Editing a minibinder against a Bacillaceae thiamine-binding domain protein

The starting design is a 66-residue minibinder whose first strand lies along an exposed strand of its target, a thiamine-binding protein domain-containing protein from Bacillaceae.

Target: MALLEISVAPIGTTQTSMSHFVTNAIRLAEKEGFKYHVGPTSTVFEGDVDELFELARDIHTGALKNGSDRVVTNIKIEDREDNALTIDGQVNEVKRSIG

Starting design: SSDLSEVVLYSEGDRTYLVIDSRSRPFRDGVADLFDRNPRYTLRPLYRDDDTEIYELTIQSRRRRR

Binder Ser5, Val7, Leu9, Ser11 and Gly13 make backbone hydrogen bonds with target Ile77, Ile75, Thr73, Val71 and Asp69, respectively. The binder's first helix covers a hydrophobic patch around target Phe53 and Ile77. All structures and binding effects here are computed, and none is measured. Each round edits the running best, which is replaced only by a variant predicted to improve on it.

1. Are E6N and D33N predicted to enhance binding? Result: No, binding is essentially unaltered. On the first strand, Asn6 gives up the glutamate's hydrogen bond to target Asn74 and only grazes target Ile75 and Lys76, which suggests that bond is dispensable. Helix position 33 makes no lasting contact in either form.

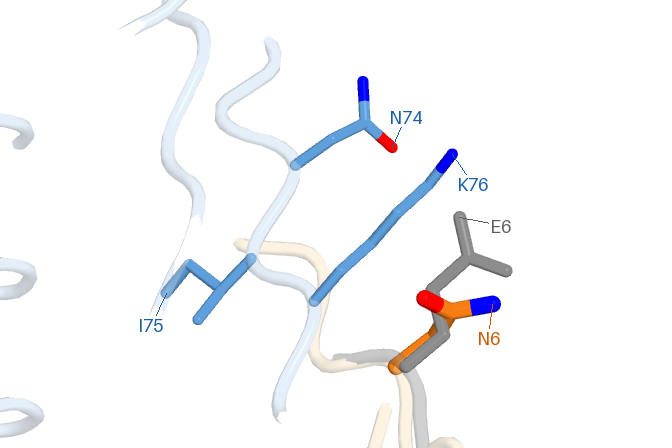
E6N beside target Asn74, Ile75 and Lys76, with the old side chain gray, the new one orange and target residues blue. In every panel, a dashed line is a polar contact in that particular model; the description keeps to bonds found in a majority of the models.

2. Is predicted binding preserved with L4H and Y55N? Result: Yes, essentially preserved. The pose shifts, and His4 rests on target Lys76, whereas the leucine skimmed target Ile77. Position 55, on the fourth strand, stays out of the interface. The starting design remains the running best.

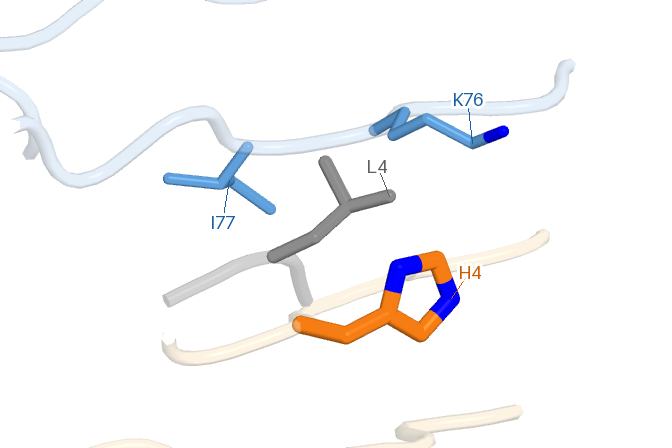
L4H with target Lys76 and Ile77.

3. Do S2R and E6Y reduce the computed affinity? Result: No, they raise it, and both are carried forward. Ser2 hardly reached target Glu78, but Arg2 forms a salt bridge with it and also lies against target Arg80, despite their like charges. Tyr6 loses target Asn74 and keeps Lys76, whose long side chain suits an aromatic neighbor. The pose shifts, adding a backbone hydrogen bond from binder Asp3 to target Asp79. Either edit could be responsible.

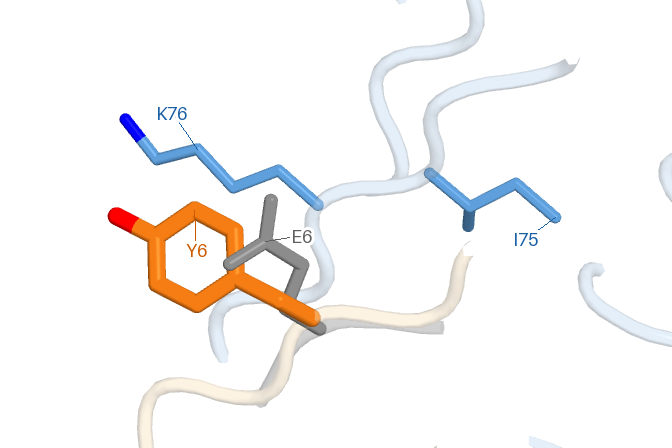
E6Y with target Ile75 and Lys76, the old binder laid onto the new pose.

4. Do L4F and F35M make the modelled association less stable? Result: Yes, it becomes less stable. Phe4 touches the same target residues as the leucine, Lys76 and Glu78. In the helix, Met35 keeps target Phe53 but loses Arg57, and binder Tyr10 leaves target Arg70. Removing an aromatic ring from beside an arginine may be part of the cost.

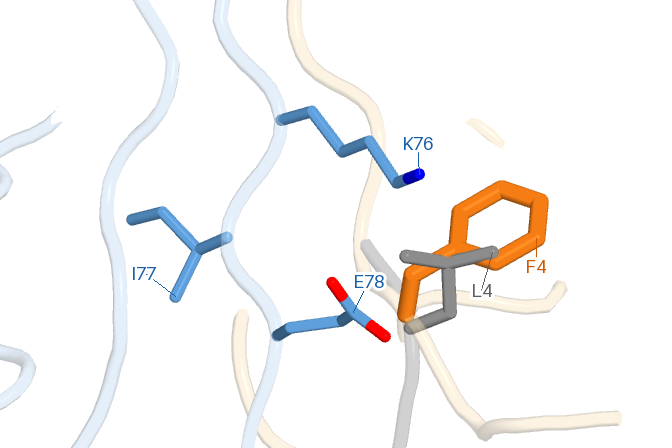
L4F with target Lys76, Ile77 and Glu78.

5. Do D3F and V8N enhance predicted binding? Result: No, they reduce it. Phe3 retains the backbone bond to target Asp79 and adds packing there, while position 8 stays peripheral. Binder Leu9 gains target Ile75, but Val7 loses it and Phe27 loses target Ile77. Asparagine favors strands less than valine does, which could unsettle this packing.

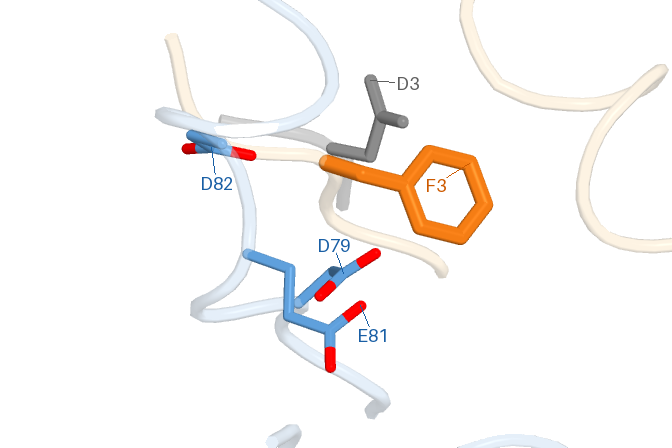
D3F with target Asp79, Glu81 and Asp82.

6. Is modelled binding preserved with D3K and L34A? Result: Preserved and improved, so both edits join the running best. Lys3 keeps the backbone bond and adds a salt bridge to target Glu81, a plausible benefit on this acidic stretch. The smaller Ala34 gives up target Glu54 but retains Phe53 and a backbone hydrogen bond to Arg57. The two contributions cannot be separated.

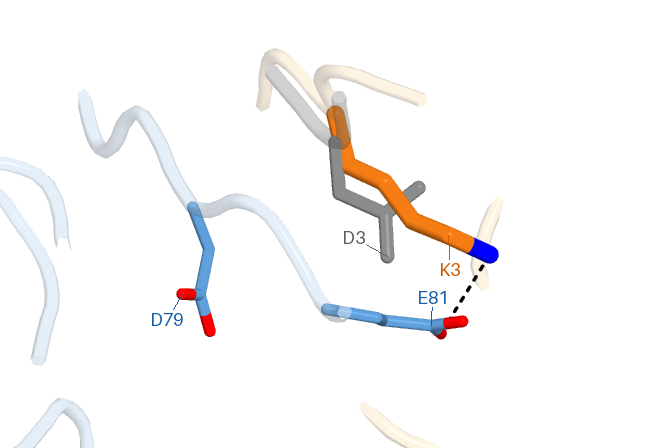
D3K with target Asp79 and Glu81.

7. Do L4I and L9I reduce the predicted affinity? Result: Yes, they reduce it. Position 4 trades target Glu78 for Lys76. Ile9 keeps target His60 and the backbone bond to Thr73 while adding Ile75, and binder Tyr41 gains a hydrogen bond to target Thr61. These mostly added contacts do not explain the decline.

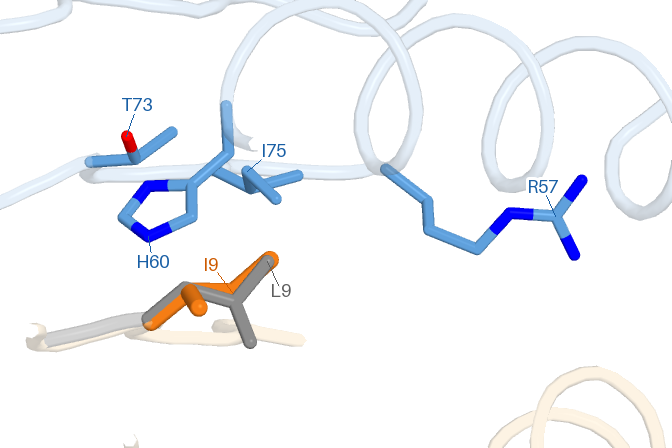
L9I with target Arg57, His60, Thr73 and Ile75.

8. Do D21L and D50E make the computed association less stable? Result: Yes, much less stable. Neither binder position, 21 on the second strand or 50 in a loop, holds a contact with the target before or after. Binder Ala34 slips off target Phe53. An indirect effect on the binder's fold is possible, but the contacts leave so large a drop unexplained.

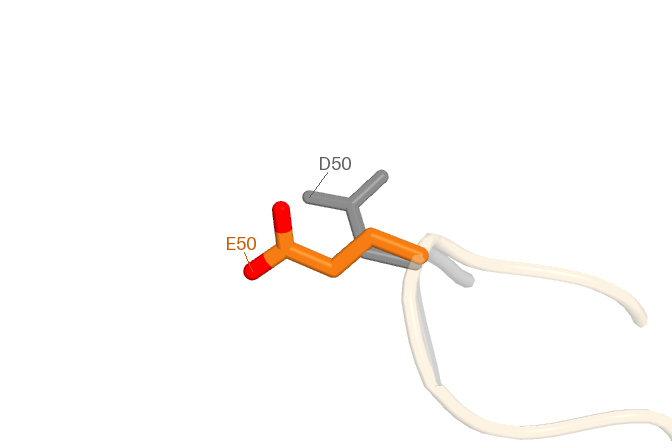
Binder edit D50E, with no target residue close enough to draw.

9. Are E12K and N38Q expected to enhance binding? Result: No, they reduce it greatly. At the end of the first strand, Glu12 had a salt bridge with target Arg70, and Lys12 puts a positive charge there instead, probably causing repulsion. Loop residue Gln38 newly reaches target Arg57, while binder Phe27 and Ala34 lose target Val49 and Phe53, respectively.

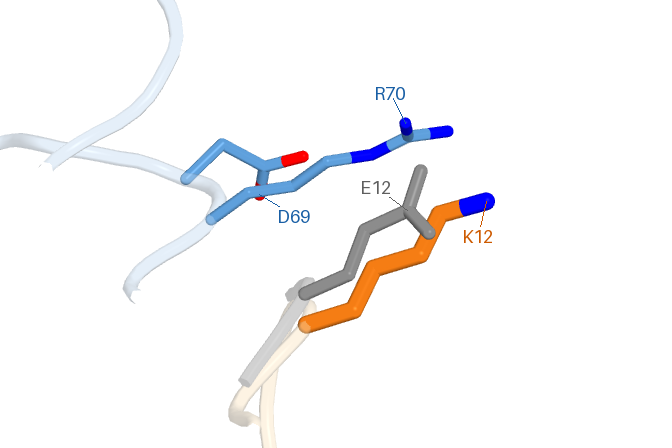
E12K with target Asp69 and Arg70.

10. Is predicted binding preserved with S5A and F27L? Result: Preserved and improved, and this variant becomes the running best. Ala5 keeps the backbone bond to target Ile77 and now nestles against that residue, a better chemical match than a hydroxyl. Leu27 only brushes target Val49, Phe53 and Ile77, whereas the phenylalanine sat firmly on Val49 and Ile77. Binder Tyr41 gains a hydrogen bond to target Thr61, though Val7 and Phe35 lose target Phe53. The gain belongs to the pair.

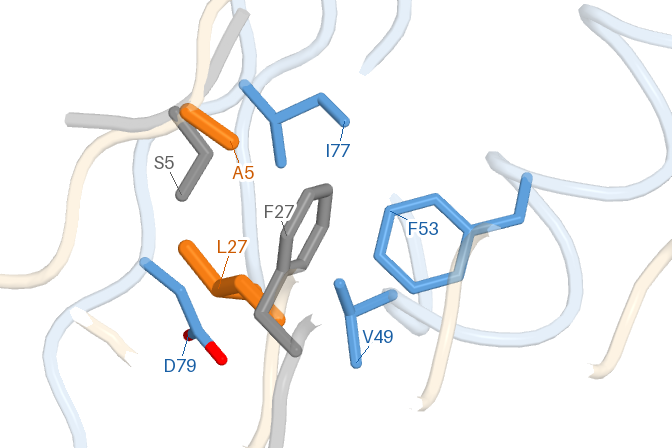
S5A and F27L with target Val49, Phe53, Ile77 and Asp79.

11. Do K3E and L9I reduce the modelled affinity? Result: No, they leave it about as it is, and neither is kept. Glu3 replaces the salt bridge to target Glu81 with like charges, yet holds the backbone bond to Asp79. Ile9 again adds target Ile75, and binder Tyr10 loses its hydrogen bond to target Arg70. Unless the edits offset each other, the Lys3 salt bridge matters little.

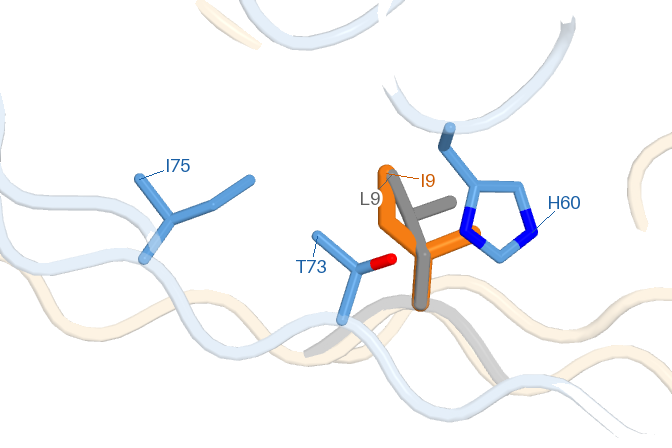
L9I with target His60, Thr73 and Ile75.

12. Do A5F and L9R make the predicted association less stable? Result: Yes, far less stable. The variant cannot be placed reliably on the target, so its contacts are unknown. Ala5 lay against target Ile77 and Leu9 against His60, both within the paired strand. A bulky ring at the first site or a partly buried charge at the second could disrupt that pairing.

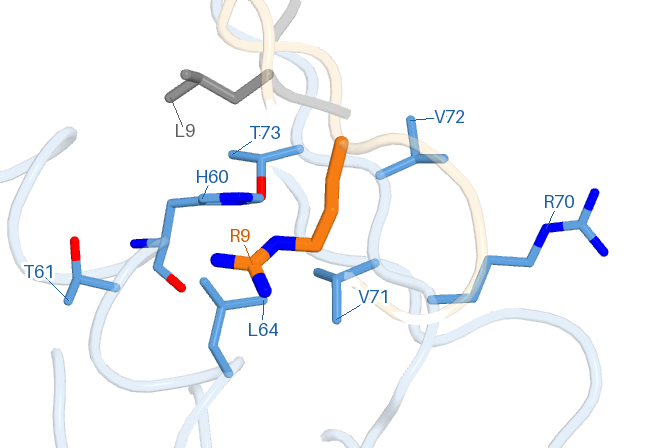
L9R laid onto the earlier design's pose, with target His60, Thr61, Leu64 and Arg70 through Thr73.

13. Do Y10M and L27I enhance computed binding? Result: No, binding is about the same, and the running best stands. Met10 still covers target Val72 but lacks the tyrosine's hydrogen bond to Arg70. Ile27 turns a few light touches into firmer contact with target Phe53. Both sites seem to tolerate another hydrophobic side chain.

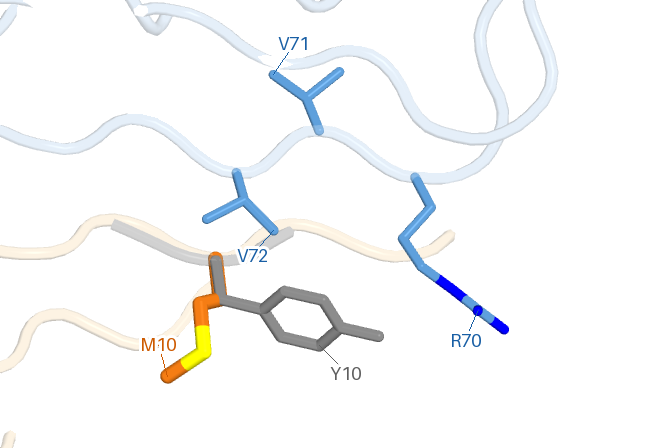
Y10M with target Arg70, Val71 and Val72.

14. Is modelled binding preserved with V31S and R40T? Result: No, it is sharply reduced. Helix residue Ser31 still meets target Phe53, but offers a hydroxyl where valine offered a hydrophobic surface, a likely penalty. Loop residue Thr40 removes a like charge near target Lys65. Binder Leu9 and Leu27 gain packing, while Ala5 loses its packing against target Ile77 and Tyr41 its bond to target Thr61.

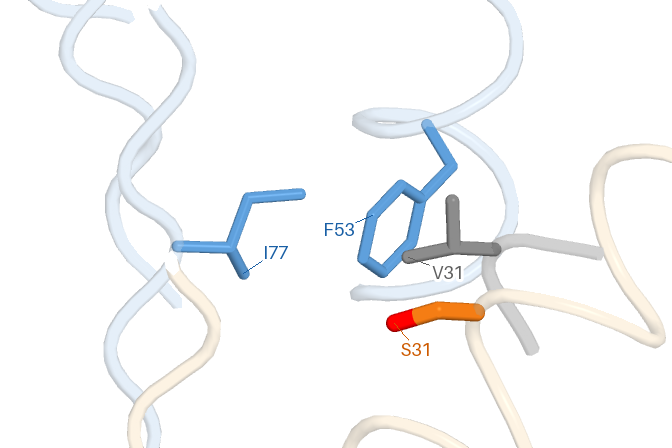
V31S with target Phe53 and Ile77.

15. Do R40Q and I59V reduce the expected affinity? Result: Yes, they reduce it. Gln40 relieves the like-charge pairing and lightly touches target Thr61 and Lys65. On the fourth strand, Val59 keeps a faint contact with target Leu64 and loses one with Thr61. Binder Leu9 and Asn38 gain packing, so the contacts offer no clear explanation.

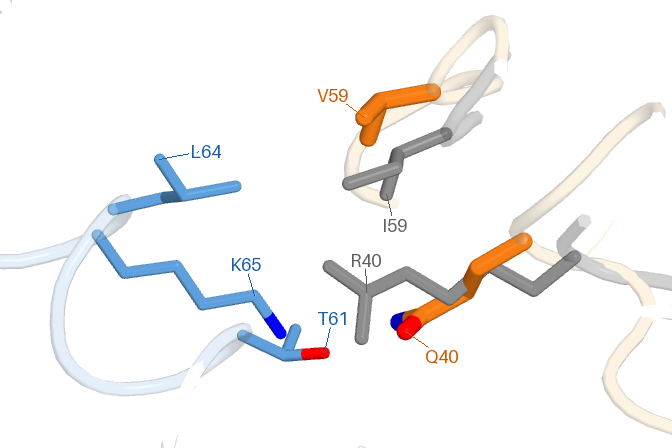
R40Q and I59V with target Thr61, Leu64 and Lys65.

16. Do Y6Q and N38Q make the modelled association less stable? Result: Yes, it becomes less stable. Gln6 merely skims target Ile75 and Lys76, where the tyrosine lay against Lys76. Gln38 presses closer to target Arg57 and binder Leu27 gains target Phe53, but Ala5 loses its packing against target Ile77. The ring at position 6 may help seat the strand in this pose.

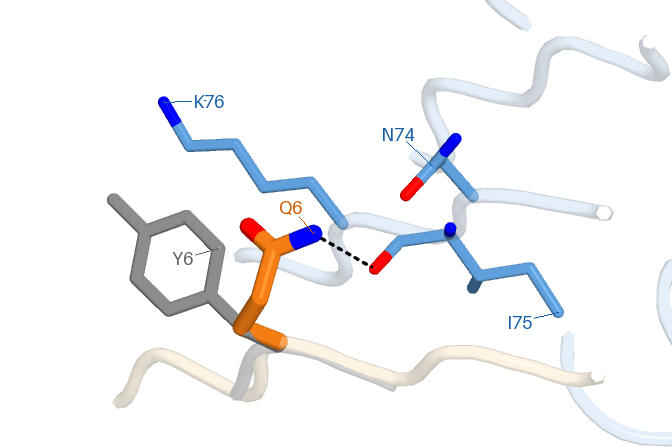
Y6Q with target Asn74, Ile75 and Lys76.

17. Are Y6V and S11L predicted to enhance binding? Result: No, they reduce it greatly. Val6 loses target Lys76. Leu11 keeps the backbone bond to target Val71 but forfeits the serine's hydrogen bond to His60 and its contact with Leu64, suggesting a site suited to something small and polar. Binder Ala5 and Tyr10 also lose side-chain contacts, while Leu27 and Asn38 gain some.

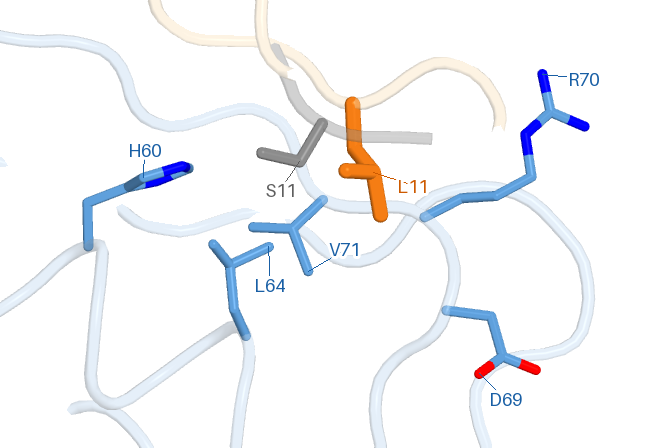
S11L with target His60, Leu64, Asp69, Arg70 and Val71.

18. Is computed binding preserved with V7L and F35L? Result: No, it is much reduced. Leu7 reaches target Phe53 and Ile77 as well as Ile75, and Leu35 moves from target Arg57 to Phe53. Other contacts rearrange: binder Leu18 also reaches target Phe53, Ala5 loses its packing against target Ile77, and Ala34 its bond to target Arg57. Crowding is a possible cause, as is losing the Phe35 ring, as in round 4.

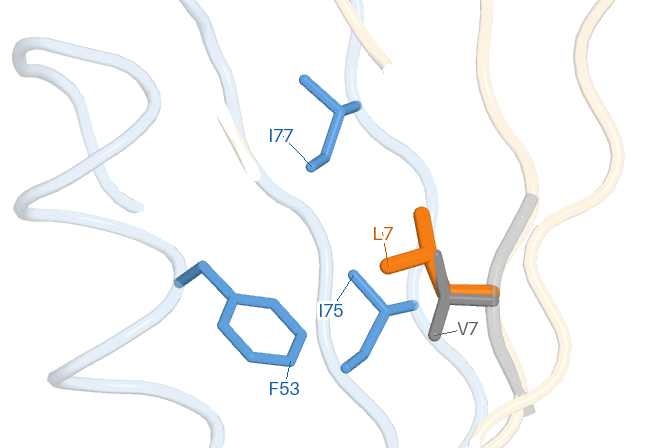
V7L with target Phe53, Ile75 and Ile77.

19. Do R2D and Y41E reduce the predicted affinity? Result: Yes, they reduce it. Asp2 loses the salt bridge to target Glu78 and has no lasting contact. On the third strand, Glu41 gains a salt bridge with target Arg57 but gives up the hydrogen bond to Thr61, and binder Ala5 loses its packing against target Ile77. The new charge pair apparently cannot cover these losses.

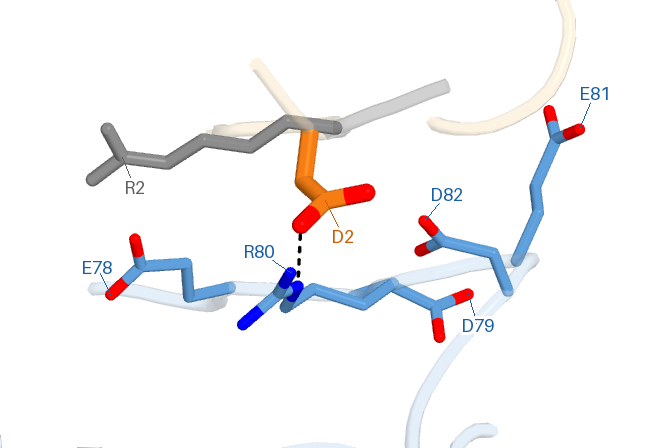
R2D with target Glu78, Asp79, Arg80, Glu81 and Asp82.

The overall best comes from round 10 and carries S2R, D3K, S5A, E6Y, F27L and L34A. Its predicted binding is far better than the starting design's, and its interface is modelled with confidence.

Final design: SRKLAYVVLYSEGDRTYLVIDSRSRPLRDGVADAFDRNPRYTLRPLYRDDDTEIYELTIQSRRRRR

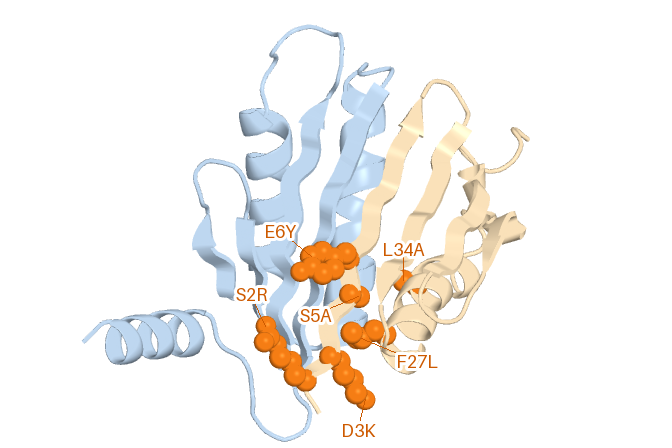
The final complex, with the target pale blue, the binder pale orange and side chains that differ from the start as orange spheres.

The predictions favor a binder that pairs its backbone with the target from Asp69 to Asp79, through binder positions 3, 5, 7, 9, 11 and 13. Since edits came in pairs, side-chain preferences are inferences. Along that strand they point to arginine at 2 for target Glu78, alanine at 5 for Ile77, an aromatic ring at 6 for Lys76, valine at 7 for Ile75, leucine or possibly isoleucine at 9 and serine at 11 for His60, and glutamate at 12 near Arg70. Charge at 3 appears less important. Beyond the strand, they favor compact hydrophobic residues at 31 and 34 over target Phe53, and aromatic rings at 35 and 41 beside Arg57, with Tyr41 also bonding to Thr61.

The predictions argue against extra bulk at binder positions 5, 7 and 11, positive charge at 9 or 12, and a polar residue at 31. They also warn against assuming that added contacts help, or that positions away from the target are free to change.